# Shaping a nanobody against an NAD(P)H-dependent FMN reductase

The target is an NAD(P)H-dependent FMN reductase from the Terrabacteria group. Its binding site combines helices with a short strand and neighbouring loops.

Target sequence: MSKLNIGIILGSTRQGRLSPQVGEWVKKVADGRNDANYEIVDIVDYKLPFFGEADATEQAKAWNEKLFALDGFVFIAQEYNHSITGALKNAIDYAREAWNNKAAGIVSYGSVGGARAAEHLRGILGEVSVADVRVQVALSLFTDFENMSVFKPADLHLTNLNAMLDQVIAWSGALKTIR

Starting nanobody: QVQLVESGGGLVQAGGSLRLSCAVSGRISDDVLLGWFRQAPGKEREFVATIVVFRNLLLYADSVKGRFTISRDTAKNMVFLQMNSLKIEDTALYYCAVIEIPLKAPRRAYELNHYWGQGTQVTVSS

Predicted structure:
């Protein structure tokens, strides 16, 4: 049985975004587990215009092909105004079937750990038939970043990250058997 | 021990409806897929519909989406499959199943335990 392919989706696109630092930390920890193939999936690279505003046939094709190849996801979700970023929501809206019957974990960050973004994302993932696992990682802009710009996660987050990844792998493997 | 007993199968004309029931005895955790599979003659068993129990998320195979509805009565420990707009290709032996996800075994995080009923036959005629 081949290893699962897990996409670590960077959920922000603005200049100066912190999601690449968080994503690299997740990938470093995940690669050390030797349980799946982990890949950074940066939505910036797919150049998705605001949904419905332009002919994005090739961009949508590339995005959907990437998602179809993945068995599960880890979302790196920055909180903007009580929710996920508009960029992440836009990327979710560009696919339908490619999300279906897969599992995901959530790593959120913000002034209150990105908790509201995480809860909103769970509702969105339910709509696209993604099983969001119970354990999540919530990172504080005040305690897990220096000067709210350099990612320095507290060691306690490693326990939750590994527990979350255990659940992502277990559920992604189970759901692969029904696809 | 989990035991699963299906009922409600039978002969039905194409376009008709049928409701399958599954009585679940024994304890099940929330870390399960609880649902239905089917096996047509000469084919492998295939997924039909399931509930991701801890999330109460309903998942369907593409071939049945929009026609079949899975539901659960937790108080009576029953799971149901409402099958509408039946087609000849829906003819199969339908199994109720519980698939346990072993979250406590990190090195074998997706090694699965399966429990199956005996199945109930659904035959769709033209």
């Amino acid at each position: 049985m081949s290893k699962l392919n897990i996409g670590i989706i960077l959920g922000s696109t603005r200049q100066g975004r912190l999601s690449p630092q968080v994503g690299e930390w997740v990938k470093k920890v995940a690669d050390g587990r030797n349980d799946a193939n982990y890949e950074i999936v940066d939505i910036v690279d797919y150049k998705l215009p605001f949904f419905g505003e332009a002919d994005a046939t090739e961009q949508a094709k590339a995005w959907n092909e990437k998602l179809f190849a993945l068995d599960g996801f880890v979302f790196i979700a920055q909180e903007y105004n009580h929710s996920i970023t508009g960029a992440l929501k836009n990327a979710i809206d560009y696919a339908r079937e490619a999300w279906n019957n897969k599992a995901a974990g959530i790593v959120s960050y913000g002034s209150v750990g990105g908790a509201r973004a995480a809860e909103h994302l769970r509702g969105i993932l339910g709509e696209v038939s993604v099983a969001d696992v119970r354990v999540q990682v919530a990172l504080s802009l005040f305690t897990d970043f220096e000067n709210m710009s350099v990612f320095k996660p507290a060691d306690l987050h490693l326990t939750n990250l590994n527990a979350m990844l255990d659940q992502v792998i277990a559920w992604s493997g189970a759901l692969k058997t029904i696809r | 021990q989990v035991q699963l007993v299906e009922s409600g199968g039978g002969l039905v004309q194409a376009g008709g409806s049928l409701r399958l029931s599954c009585a679940v005895s024994g304890r099940i955790s929330d870390d399960v897929l609880l649902g239905w599979f089917r096996q047509a003659p000469g084919k492998e068993r295939e997924f039909v519909a399931t509930i991701v129990v801890f999330r109460n998320l309903l998942l369907y195979a593409d071939s049945v989406k929009g026609r079949f509805t899975i539901s659960r009565d937790t108080a009576k420990n029953m799971v149901f499959l409402q099958m509408n707009s039946l087609k000849i290709e829906d003819t199969a032996l339908y199994y109720c199943a519980v698939i346990e996800i072993p979250l406590k075994a990190p090195r074998r995080a997706y090694e699965l335990n399966h429990y199956w009923g005996q199945g109930t036959q659904v035959t769709v005629s033209s």

Residues are numbered sequentially along each chain, not by an antibody scheme. Initially, the nanobody's three CDR loops and framework cover a largely nonpolar target helix bearing A170, W171, A174, L175 and I178, while binder R55 and D31 form salt bridges with target D132 and R134, respectively. None of these binders has been made or tested; all structures and binding effects are predictions. Each step edits the parent, the best design so far.

## 1. D31Q and L57T

Binding is modelled for the D31Q/L57T variant, and the result is a large loss relative to the parent. In CDR1, Q31 trades the salt bridge with target R134 for a hydrogen bond to W171. In CDR2, the shorter T57 gives up leucine's contacts with target G126, S129 and A131. The whole nanobody shifts, and its F37 leaves target I178.

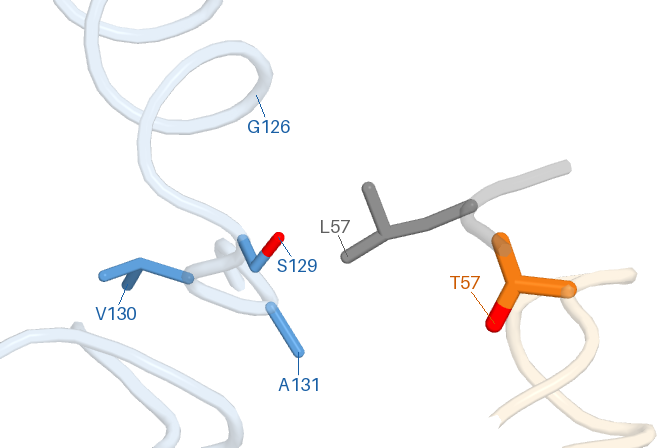
L57T beside target G126, S129 and A131, with the old side chain gray, the new one orange and target residues blue. In every panel, a dashed line is a polar contact in that particular model; the text follows the consensus of the predictions, so the two can differ.

## 2. D31E and L103Y

The main point about D31E with L103Y is that the pair weakens the predicted interaction. E31 keeps the salt bridge to target R134 and adds packing and a hydrogen bond with W171, while binder D30 also pairs with R134. In CDR3, Y103 grazes only target Q167, where leucine also brushed A170. These mostly richer contacts do not explain the loss.

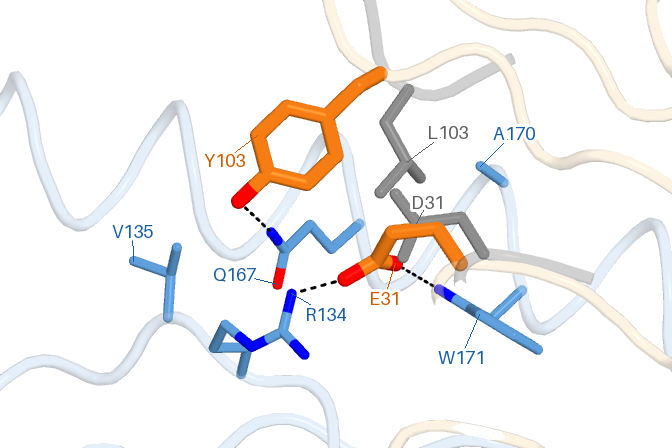
D31E and L103Y with target R134, Q167, A170 and W171.

## 3. P106R and L112D

P106R with L112D is expected to weaken the complex greatly. No reliable binding pose emerges. In the parent's CDR3, P106 has no lasting target contact, whereas L112 rests against target A174. A carboxylate beside that nonpolar surface may be costly, as may losing proline's constraint on the loop.

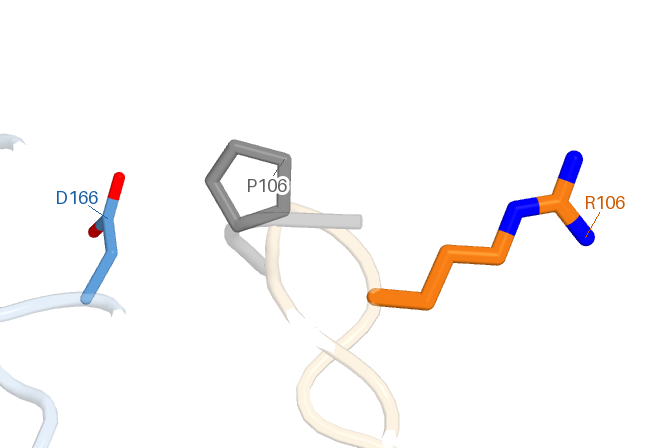
P106R near target D166, overlaid on the parent's pose.

## 4. D31M and Y110T

For D31M with Y110T, computed binding falls far below the parent's. The variant cannot be placed with confidence. Methionine cannot reproduce the salt bridge to target R134, and threonine is probably too short to replace the CDR3 tyrosine against target A170 and G173.

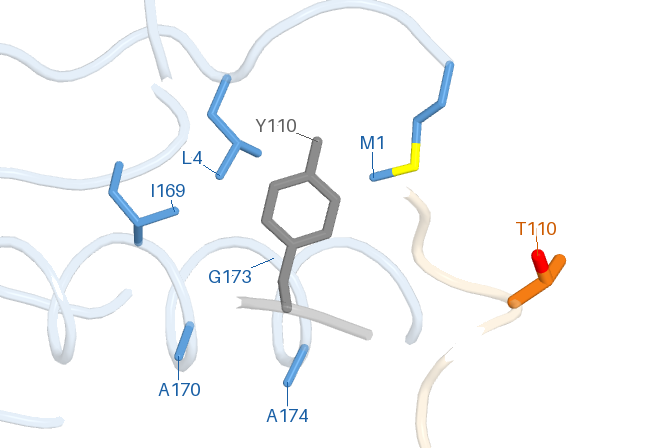
Y110T near target I169, A170 and G173, overlaid on the parent's pose.

## 5. D31L and L59N

What matters about D31L with L59N is that it sharply weakens the modelled interaction. The binding geometry becomes uncertain. The edits remove the charge facing target R134 and put a polar amide where CDR2's L59 lay against target N101 and S129; either could be responsible.

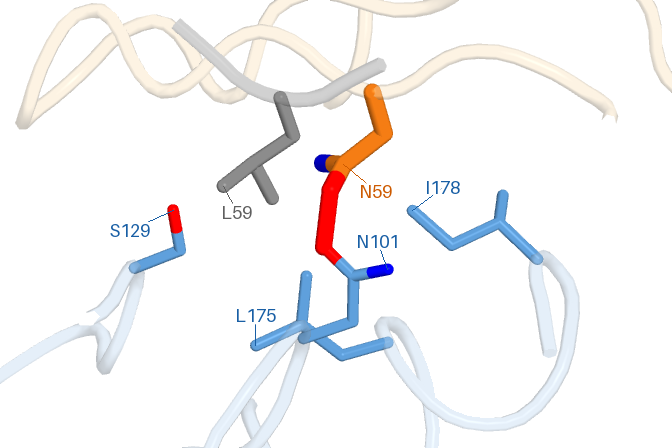
L59N with target N101, S129, L175 and I178.

## 6. R55L and L57F

R55L with L57F is predicted to destabilize the complex severely. No convincing pose is found. In the parent, CDR2's R55 both pairs with target D132 and hydrogen-bonds to the backbone of target R122, and leucine can do neither. The bulkier F57 may also fit poorly beside target G126, S129 and A131.

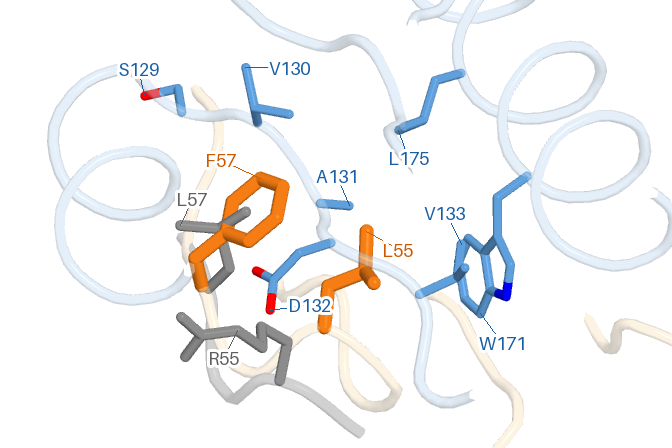
R55L and L57F near target S129, A131 and D132, overlaid on the parent's pose.

## 7. D31Y and P106R

Modelling D31Y with P106R gives a large loss of binding. The nanobody's placement is unresolved. Tyrosine puts a bulky neutral ring where aspartate paired with target R134. P106R features in a heavy loss for the second time, but its own effect is not isolated.

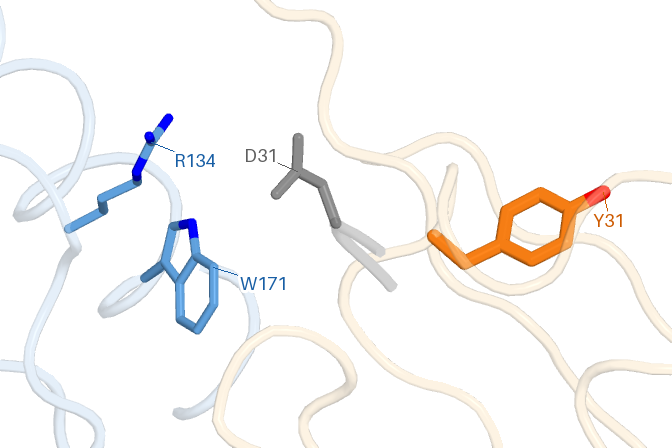
D31Y beside target R134 and W171.

## 8. R55Y and Y110I

The finding for R55Y with Y110I is a much weaker predicted interaction. Without a trustworthy pose, the reasons can only be inferred from the parent. Y55 lacks the positive charge that complements target D132, and branched I110 lacks the flat ring that suits the small target residues A170 and G173.

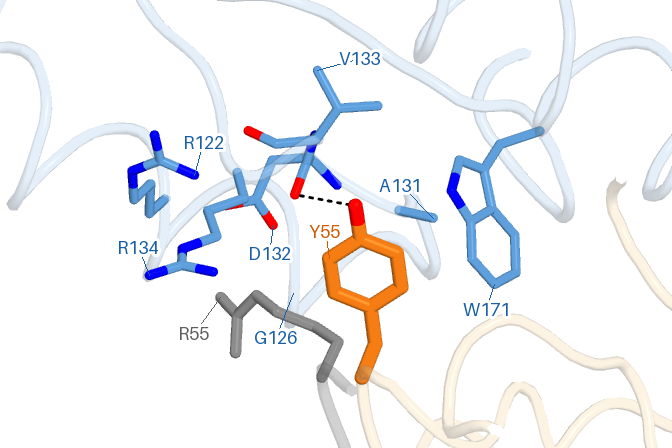
R55Y with target R122, D132 and R134.

## 9. I101K and L112T

I101K with L112T is expected to leave the complex far weaker. No dependable arrangement emerges. Both edits make CDR3 more polar where it covers the target helix: I101 lay against target A170, W171 and A174, and L112 against A174. Burying a lysine there is plausibly expensive. The starting design remains the parent.

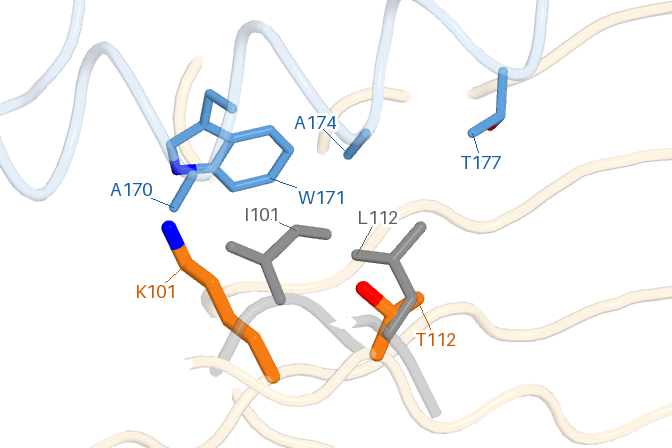
I101K and L112T near target A170, W171 and A174, overlaid on the parent's pose.

## 10. D31N and I101V

Binding is computed for D31N with I101V, and the result is a gain over the parent. V101, one carbon smaller but still nonpolar, keeps the contacts with target A170, W171 and A174. N31 settles against target W171, while binder D30 takes over the salt bridge to target R134. This division of labour may help, although neither edit can be credited alone. Both are carried forward.

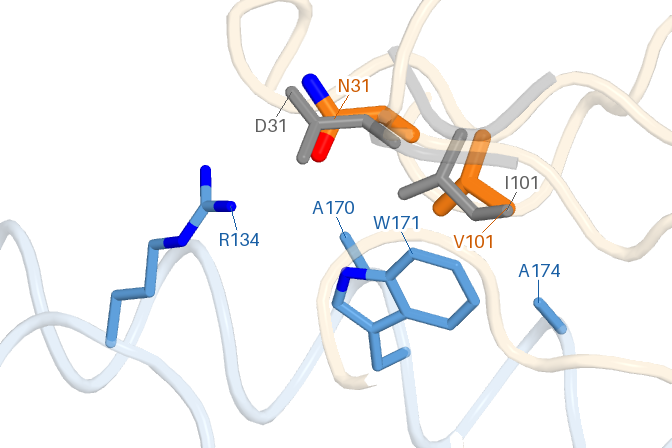
D31N and I101V with target R134, A170, W171 and A174.

## 11. L57Y and Y110R

The main point about L57Y with Y110R is that it greatly weakens the predicted interaction. Y57 still covers target G126, S129 and A131, and also contacts V130, hydrogen-bonding to its backbone. R110 loses tyrosine's light touch on target G173. These modest changes do not account for so large a loss.

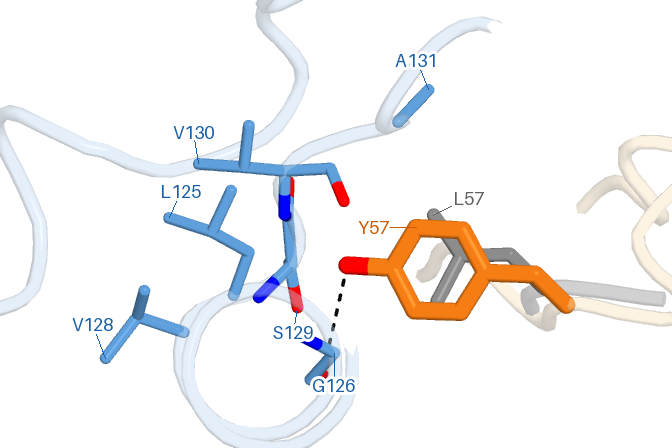
L57Y beside target G126, S129, V130 and A131.

## 12. A109T and H114Y

A109T with H114Y is expected to strengthen the complex. Neither CDR3 position holds a steady target contact in the parent; afterwards T109 still has none, and Y114 only skims target T177. The contacts explain little, though an effect on loop conformation is possible. This variant becomes the parent.

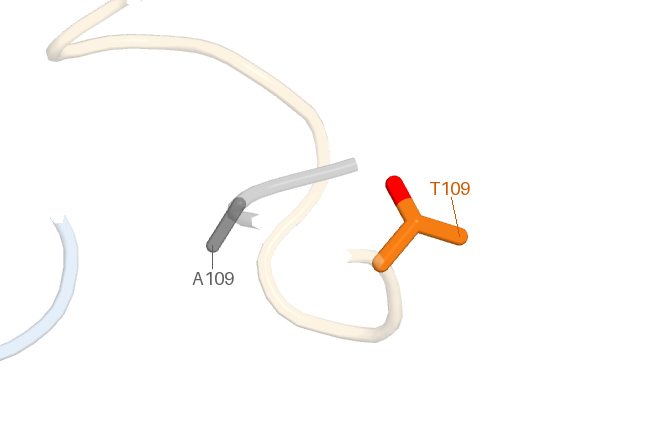
A109T, with the parent overlaid on the new pose and no target residue close enough to draw.

## 13. P102K and L103I

For P102K with L103I, modelled binding improves on the parent's. K102 gives up proline's glancing contact with target A170, but I103 now sits against target D166, Q167 and A170, where leucine only brushed the first two. Removing proline may let CDR3 seat its neighbour more closely.

Elsewhere, binder L33 gains contact with target L175, and framework K65 hydrogen-bonds to target N100. Less favorably, binder V101 leaves target A174, and binder R108 approaches the similarly charged target R33. Both edits are retained.

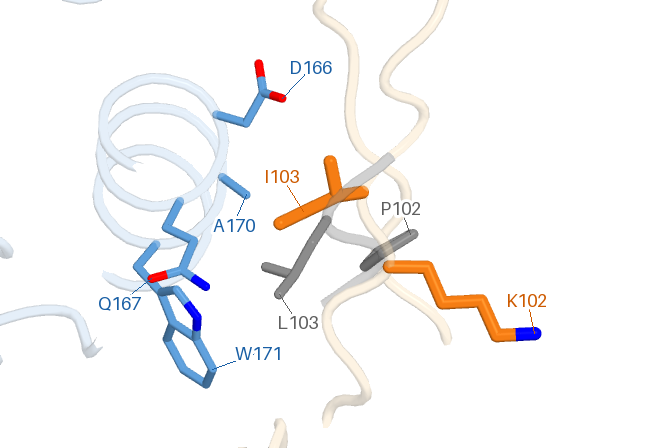
P102K and L103I with target D166, Q167 and A170.

## 14. L33F and L57Q

What matters about L33F with L57Q is that it markedly weakens the computed interaction. In CDR1, F33 reaches target A174 and I178 as well as W171 and L175. Q57, however, exchanges leucine's broad coverage for packing and a backbone hydrogen bond at target S129 alone. Binder F37, F54 and L59 lose target I178, R134 and S129, respectively. Despite some gains elsewhere, the surrounding fit seems disturbed.

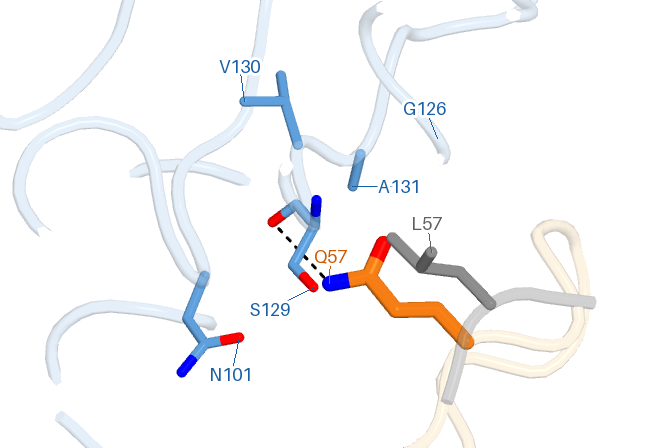
L57Q beside target G126, S129, V130 and A131.

## 15. R108L and Y110D

R108L with Y110D is predicted to weaken the complex greatly. L108 removes the like-charge pairing with target R33 and meets target D35 instead. D110 only grazes target I169 and A170, whereas tyrosine covered both along with G173, and binder L33, F54 and L57 also shed contacts. Losing the ring may outweigh any electrostatic relief.

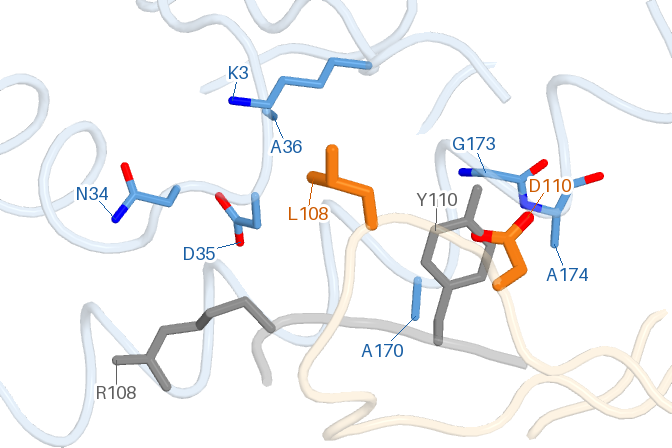
R108L and Y110D near target D35, A170 and G173, with the parent overlaid on the new pose.

## 16. L33F and R108Y

Modelling L33F with R108Y gives a loss of binding relative to the parent. Y108 lies against target R33 and D35 without charge repulsion, and F33 adds target A174. Yet binder F54 loses target R134, as in step 14, suggesting that a ring at position 33 may displace neighbouring side chains. Alternatively, R108 may be more useful than its charge implies.

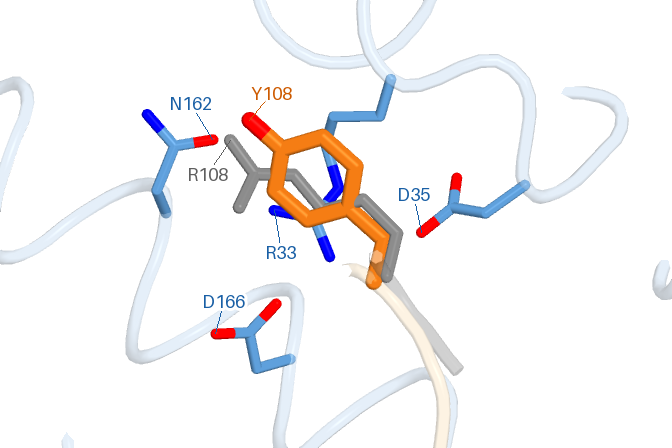
R108Y with target R33, D35, N162 and D166.

## The resulting design and the target's preferences

The best design comes from step 13 and carries D31N, I101V, P102K, L103I, A109T and H114Y. It is predicted to bind far better than the start, with a confidently modelled interface.

Final sequence: QVQLVESGGGLVQAGGSLRLSCAVSGRISDNVLLGWFRQAPGKEREFVATIVVFRNLLLYADSVKGRFTISRDTAKNMVFLQMNSLKIEDTALYYCAVIEVKIKAPRRTYELNYYWGQGTQVTVSS

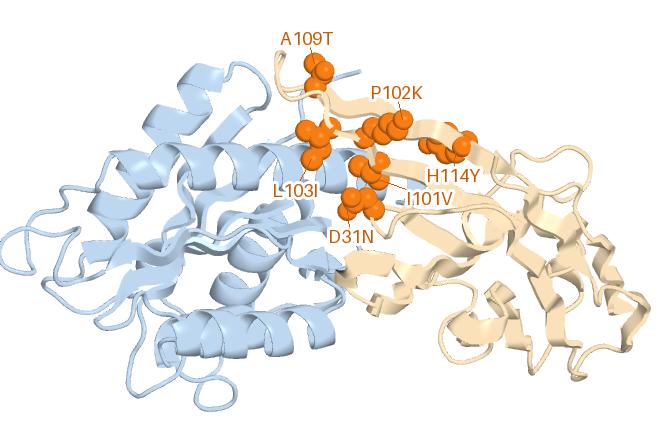
The final complex, with the target pale blue, the binder pale orange and side chains that differ from the start as orange spheres.

Because every edit comes paired, preferences at single positions are inferences. The predictions favor nonpolar coverage of the target helix from D166 to I178: aliphatic side chains at binder positions 33, 52, 101, 103 and 112, and aromatic ones at 37, 47, 54 and 110. Beside target S129, they favor keeping binder L57 and L59.

The favored polar anchors are binder R55 for target D132 and the R122 backbone, binder K65 for target N100, and a CDR1 acid for target R134. When binder D30 supplies that acid, N31 can lie against target W171.

The predictions argue against charged or polar replacements for the nonpolar contact residues, larger rings at binder positions 33 and 57, and removal of R55 or Y110. Extra contacts alone are a poor guide, since several variants gain hydrogen bonds yet are predicted to bind less well.